Student: The target is a FixJ family two-component response regulator from Sphingomonas: MGPRKQNLPHLLLIEDDASVRRGLQLLLQGKGYQVHSFASAAMALVDPASVETSHVVVGYSMPDCDGVQALRTLLARGWHGVAVLITAFFSDALQAEAIAAGFAAVLPKPFRDDSLLEELASAVPIDAESEAQVAEIS

The starting antibody Fv, numbered sequentially along each chain, is: VH: QITLKESGPTLVKPTQTLTLTCTFSGFEKDPGLNLLSWIRQPPGKALEWLASIDDENEEDYNPSLKSRLTVTKDTSKNQVVLTMTNMDPVDTATYYCARLKYFGLEYWGQGTLVTVSS VL: DIQMTQSPSSLSTSVGDRVTITCRASQDSSLFYAWYQQKPGKAPKLLIYDTTKLQSGVASRFSGSGSGTDFTFTISSLQPEDVATYFCQQYGLSGSTFGQGTKLEIK

Predicted starting complex, target first:
């Protein structure tokens, strides 16, 4: 129990809807993520722990900035990992913008939990060679 | 270990406001989010979720009852308080508090029967 | 706003029989499903969480299965102590909903 908990991935969750945020936190913590949860992008972006996460799930529509801009800000601060955008209003234009910004996927709400979990796990299937190459460059 | 106990009046008159307190212990320092829920059950009938409150004090309410419900949490006293206004005889039920973590309501209080009558 | 339709409402069968109870969700958008056992005068007891997973300390004759909107709870070999009312539950973004319950009796 103890040593496994030290290796669990840290996930940044940004979602202004309290019910969606709570449901996602319950889901993700139940699957082994250490969830850092925020109701706004502004609060998440001022927390220095946010750049230390390996996964991000972020809502698109937020009061201060949209989820795509939130990811751009994280990337500018040296964050890297798997990012998933969730949105109540899916469009091809939004998906193209999000992919160009570095999101692995855009999921329309409501979404199935296995869809989210599959997208988050996409960083894990890459061979150790890819991780070693990234660490070598860094 | 983990315990939950409901307290409050067992008899309420129609139109009065019901206030129930759930006193909990053993939750502290669990990693991740704890969600404490209020659920009621009229005699011989189904369970009905009323409201929930989490460790961040975010509230959620059954939409059909939302105008009558308020849930608050006092972390210093390890208490969650449910207030339900304008009680009616159809609200006669056993009221439970329960803790959700890890995909189920694992811990329940004993429940308290609240009778609404003149 | 997810409704849970549970069937049957009551069931009477013999010790050793296989028992099957079903629930249908009105939408495929829940975060998880669970099954509870409730004996008279007692609070519900969690048996199955996350649709298929057996809660610690629960007998292995109980199981859950299902996907999408259709979920099944099974007792592989009914025992006398299994006389109770059983409830399904969903939890999702709109809160939580319980099925109407199934009263299980022994003939």
């Amino acid at each position: 129990m103890g040593p496994r908990k030290q290796n669990l991935p840290h996930l940044l969750l940004i979602e202004d809807d309290a019910s969606v945020r709570r449901g996602l936190q319950l889901l993700l913590q139940g699957k082994g993520y250490q969830v850092h949860s925020f109701a706004s992008a502004a609060m998440a972006l001022v927390d220095p722990a946010s750049v230390e996460t390996s996964h991000v799930v972020v809502g698109y529509s937020m009061p201060d900035c949209d989820g795509v801009q939130a990811l751009r800000t994280l990337l500018a601060r040296g964050w890297h990992g798997v990012a998933v955008l969730i949105t109540a209003f899916f469009s091809d234009a939004l998906q193209a913008e999000a992919i160009a910004a570095g999101f692995a996927a855009v999921l329309p709400k409501p979404f199935r939990d296995d869809s989210l979990l599959e997208e988050l796990a996409s960083a894990v299937p890459i061979d150790a060679e890819s991780e070693a190459q990234v660490a070598e460059i860094s | 270990q983990i315990t939950l106990k409901e307290s409050g009046p067992t008899l309420v008159k129609p139109t009065q406001t019901l206030t129930l307190t759930c006193t909990f212990s053993g939750f502290e320092k669990d990693p991740g989010l704890n969600l404490l829920s209020w659920i009621r059950q009229p005699p011989g009938k189904a369970l009905e979720w009323l409201a929930s409150i989490d460790d961040e004090n975010e509230e959620d309410y059954n939409p059909s009852l939302k105008s009558r419900l308020t849930v608050t949490k006092d972390t210093s006293k390890n208490q969650v308080v449910l207030t339900m206004t304008n009680m009616d005889p159809v609200d006669t039920a056993t009221y439970y508090c329960a803790r959700l973590k890890y995909f189920g309501l694992e811990y329940w209080g004993q429940g308290t029967l609240v009778t609404v009558s003149s | 706003d997810i409704q849970m339709t549970q069937s049957p409402s009551s069931l009477s069968t013999s010790v050793g029989d296989r028992v099957t109870i079903t629930c249908r969700a009105s939408q495929d958008s829940s975060l998880f499903y669970a099954w509870y056992q409730q004996k008279p005068g007692k609070a519900p007891k969690l048996l199955i969480y996350d649709t298929t997973k057996l809660q610690s300390g629960v007998a292995s004759r109980f199981s859950g299965s299902g996907s999408g909107t259709d979920f099944t709870f099974t007792i592989s070999s009914l025992q006398p102590e299994d006389v109770a009312t059983y409830f399904c539950q969903q939890y999702g973004l709109s809160g939580s909903t319980f099925g109407q319950g199934t009263k299980l009796e022994i003939k």

Tutor: Every structure, gain and loss discussed here is a computational estimate, not a measurement.

Student: What does heavy E58→D + light L31→S do? Heavy E58 touches target A18, salt-bridges R21 and makes a backbone hydrogen bond with R22, while light L31 rests against target G23.

Tutor: The predicted effect is negative, and the variant cannot be placed reliably. Shorter side chains may fail to reach their partners, though either mutation could be responsible.

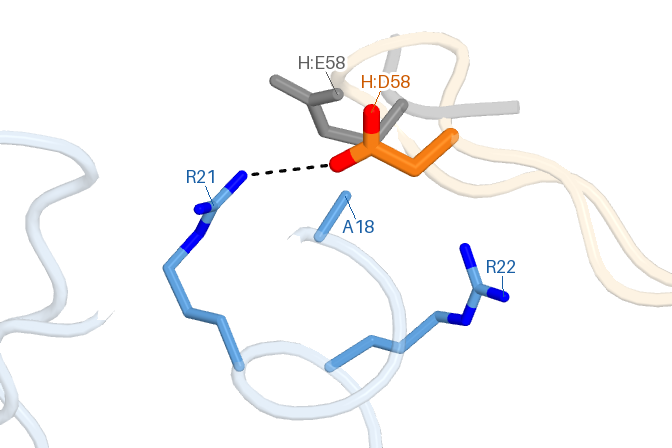
Heavy E58→D near target A18, R21 and R22, with the old side chain gray, the new one orange and target residues blue. Here and below, any dashes link polar atoms that lie close in one sampled model; the text counts only contacts that most of the models share.

Student: And heavy D60→T + light D50→E? Heavy D60 lies against target R22 and pairs with its charge, and light D50 pairs with target K31.

Tutor: Predicted affinity falls, with no clear binding position. Light E50 keeps its charge whereas heavy T60 is neutral, so I suspect the threonine, but this pair cannot establish that.

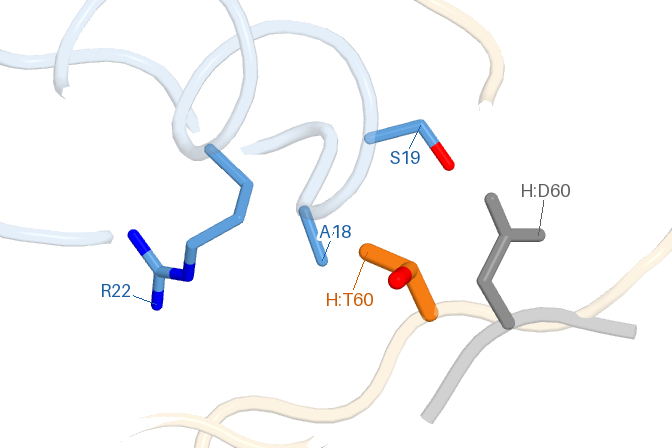
Heavy D60→T beside target A18, S19 and R22.

Student: Heavy L35 and D54 both touch target R22, the aspartate also forming a salt bridge. What about heavy L35→K + D54→G?

Tutor: That variant is less likely to bind, by the model, so the starting design stays. Its contacts are uncertain, but removing an acid and adding a positive charge plausibly makes this site less welcoming to arginine.

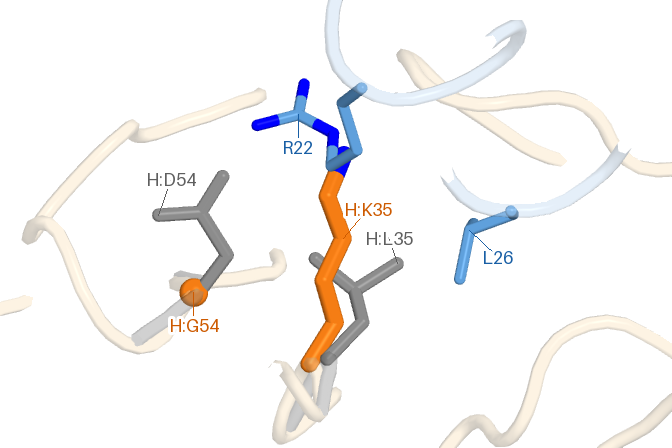
Heavy L35→K + D54→G overlaid on the earlier pose, with target R22 and L26.

Student: Light L93, in CDR-L3, contacts target V20. How does light L93→G fare?

Tutor: It is predicted to be advantageous and becomes the best design so far. The glycine only grazes target S19 and R22. Shedding the side chain may relieve crowding or let the loop bend more comfortably.

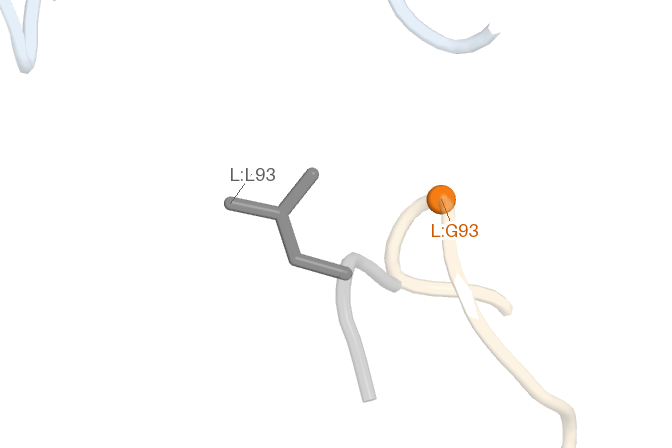
Light L93→G, with the old binder overlaid on the new pose.

Student: On that background, what about heavy D60→T alone? The aspartate still salt-bridges target R22.

Tutor: Predicted affinity falls sharply, and no dependable arrangement emerges. This time the mutation is isolated, suggesting that a small polar group cannot replace a negative charge beside this arginine.

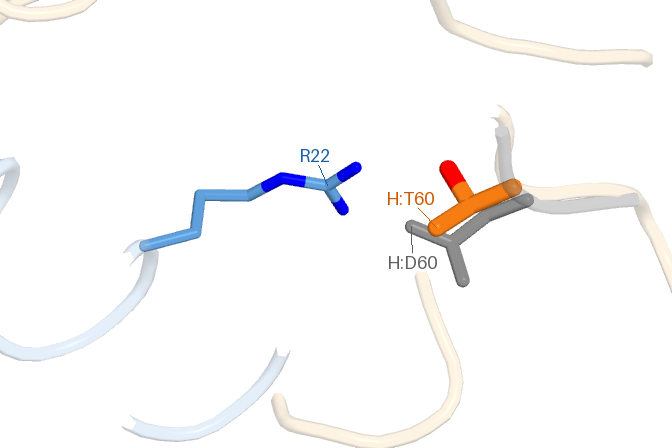
Heavy D60→T overlaid on the earlier pose, with target R22.

Student: Heavy Y102, in CDR-H3, leans on target Q29. What happens with heavy Y102→R?

Tutor: The mutation is predicted to be damaging. Where the arginine would sit is unclear, but a flexible, charged side chain may be a poor substitute for the flat aromatic ring.

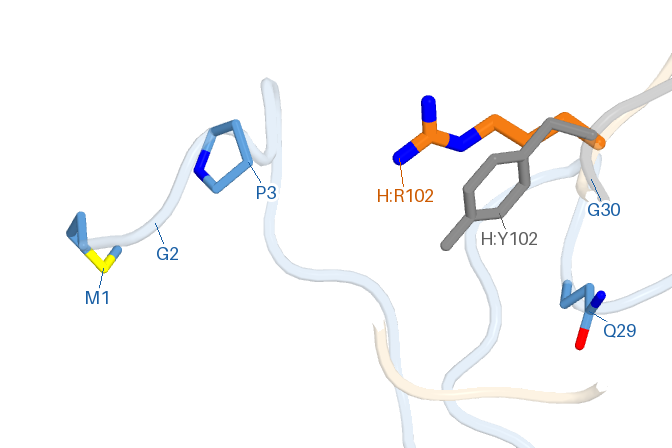
Heavy Y102→R near target Q29, G30 and the target's N-terminus.

Student: How about heavy L35→G + light Y49→K? Heavy L35 touches target R22, while light Y49, in the framework, has no lasting target contact.

Tutor: The predicted effect is strongly negative, leaving the complex poorly defined. Glycine may withdraw support from the arginine's hydrocarbon stem, although the framework mutation could also contribute.

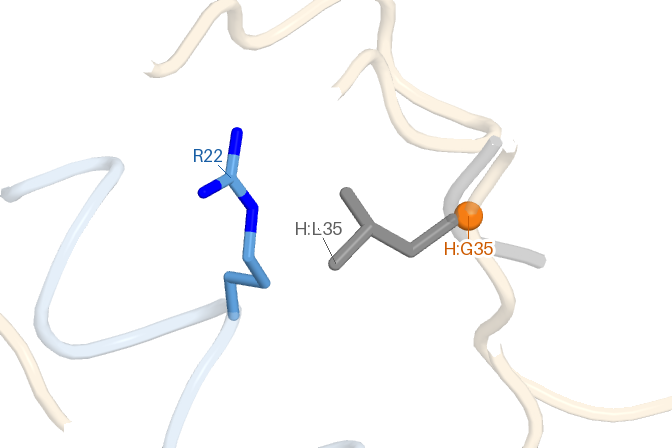
Heavy L35→G superimposed on the earlier pose, beside target R22.

Student: What of heavy G104→S + light G93→I? Heavy G104 has no consistent target partner, and light G93 just brushes target S19 and R22.

Tutor: By the model, this variant is far less likely to bind, and its placement is unreliable. Renewed bulk at light 93 would fit the earlier preference for glycine over leucine, but heavy 104 may need glycine's flexibility too.

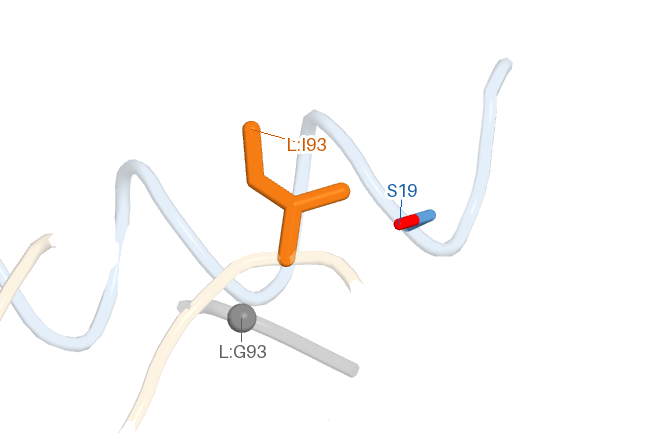
Light G93→I overlaid on the earlier pose, near target S19.

Student: Returning to the tyrosine against target Q29, what does heavy Y102→L do?

Tutor: Predicted affinity falls, and the new contacts remain unresolved. Neither leucine nor arginine matches tyrosine, so its ring shape or hydroxyl may matter.

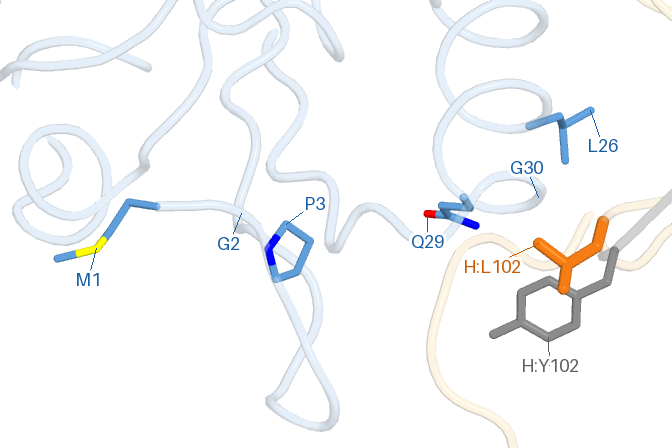
Heavy Y102→L with target residues including L26, Q29 and G30.

Student: And heavy E106→D + light Y91→A? Heavy E106 makes no regular target contact, while light Y91 sits against target L26.

Tutor: The pair is predicted to be very damaging and yields no trustworthy geometry. Alanine probably cannot cover the target's leucine as a ring does, though the shortened heavy-chain acid may share the blame.

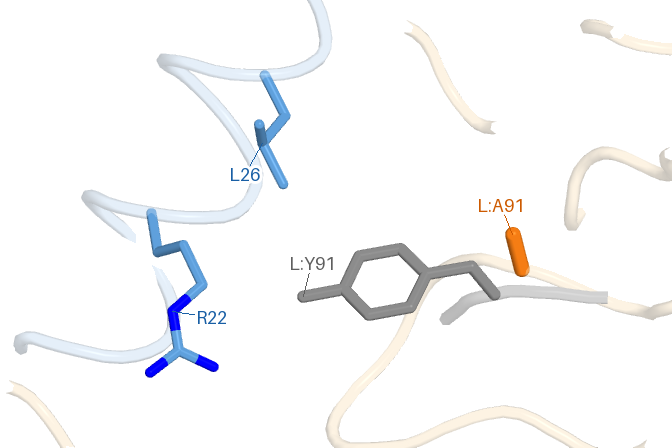
Light Y91→A superimposed on the earlier pose, with target R22 and L26.

Student: Light S94 has no stable contact with the target. What follows from light S94→K?

Tutor: Predicted affinity falls steeply, without a well-defined complex. No lost serine contact explains this. Perhaps a long, positive side chain crowds the interface or repels nearby target R22.

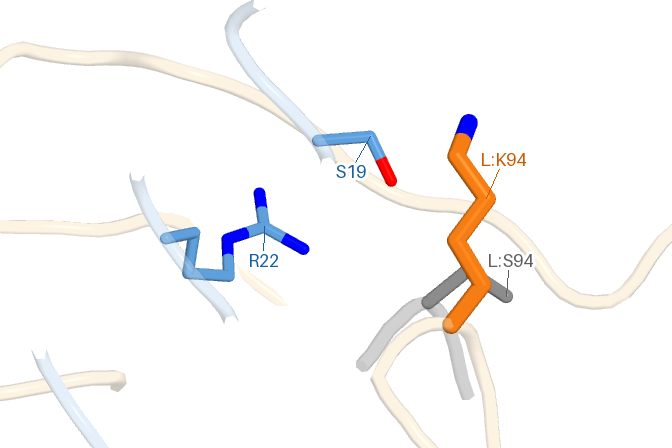
Light S94→K overlaid on the earlier pose, near target S19 and R22.

Student: What about heavy Y102→G + G104→S? Of these, only the tyrosine steadily touches the target, at Q29.

Tutor: The predicted effect is strongly negative, so the best design so far still carries only light L93→G. The binding mode is uncertain. Removing the ring and shifting where glycine sits could reshape CDR-H3, but the two effects cannot be separated.

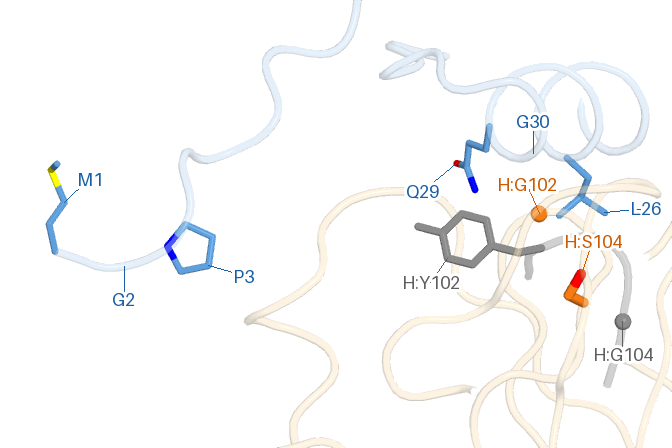
Heavy Y102→G + G104→S with target residues including L26, Q29 and G30.

Student: How does heavy P31→D + F103→L fare? Heavy P31, in CDR-H1, lacks a steady target partner, and heavy F103 lies across target L27, G30 and K31.

Tutor: Predicted affinity rises greatly, and both mutations are carried forward. Heavy D31 gains a backbone hydrogen bond with target Q25, while heavy L103 touches target G30. Replacing proline may free the backbone, and leucine may fit the target helix more easily, but neither can take sole credit.

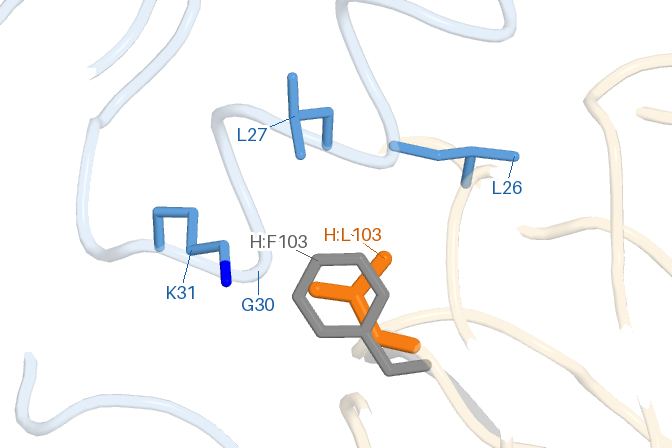
Heavy F103→L beside target L26, L27, G30 and K31.

Student: In this design, heavy E58 in CDR-H2 touches target A18 and has a backbone hydrogen bond with R22. What does heavy E58→L do?

Tutor: The predicted effect is positive, making this the best design so far. Leucine keeps both interactions and adds packing against target R22. The glutamate's initial salt bridge to target R21 is already absent, so a nonpolar side chain probably makes better use of the space.

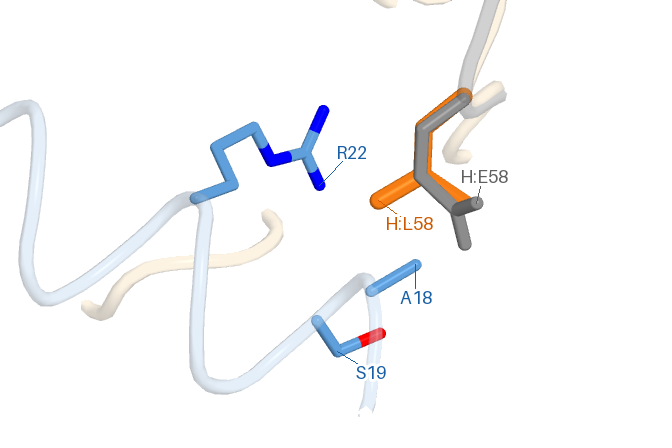
Heavy E58→L beside target A18, S19 and R22.

Student: And light Y49→P, at the framework position without a lasting target contact?

Tutor: It is predicted to be damaging and is not kept. Proline makes no steady contact either. Light K53 is no longer close to the like-charged target K31, which ought to help, so the contacts do not explain the result. Proline may distort the framework beside CDR-L2.

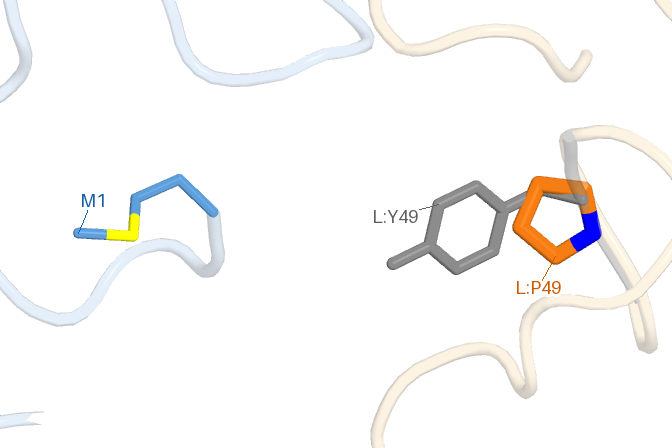
Light Y49→P with target M1.

Student: Which design ranks best overall?

Tutor: The one with heavy P31→D + E58→L + F103→L and light L93→G, which is far more likely to bind than the start, by the model. In its confidently predicted interface, light G93 makes a backbone hydrogen bond with target R22. Its sequence is: VH: QITLKESGPTLVKPTQTLTLTCTFSGFEKDDGLNLLSWIRQPPGKALEWLASIDDENLEDYNPSLKSRLTVTKDTSKNQVVLTMTNMDPVDTATYYCARLKYLGLEYWGQGTLVTVSS VL: DIQMTQSPSSLSTSVGDRVTITCRASQDSSLFYAWYQQKPGKAPKLLIYDTTKLQSGVASRFSGSGSGTDFTFTISSLQPEDVATYFCQQYGGSGSTFGQGTKLEIK

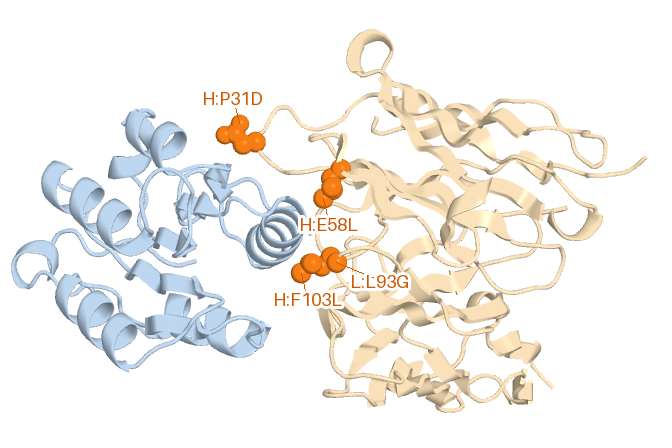
The whole final complex, with the target pale blue, the binder pale orange and side chains that differ from the start as orange spheres.

Student: So what does this target want from a binder?

Tutor: The predictions favor surrounding target R22 with acids at heavy 54 and 60 and leucines at heavy 33, 35 and 58. Single mutations support heavy D60 and L58 most directly. Further acids meet other positive charges: heavy E56 with target R21, light D50 with target K31, and light D28 with target R112.

Along the target helix, they favor nonpolar cover, with heavy L33, heavy L100 and light Y91 on target L26, light L31 on target L27, and heavy L103 on target G30 and K31. Backbone hydrogen bonds link heavy D31 to target Q25, and heavy L33 and K101 to target Q29.

They also favor keeping tyrosine at heavy 102 and glycine at light 93, while avoiding proline at light 49, lysine at light 94, and the loss of acids that pair with target R22.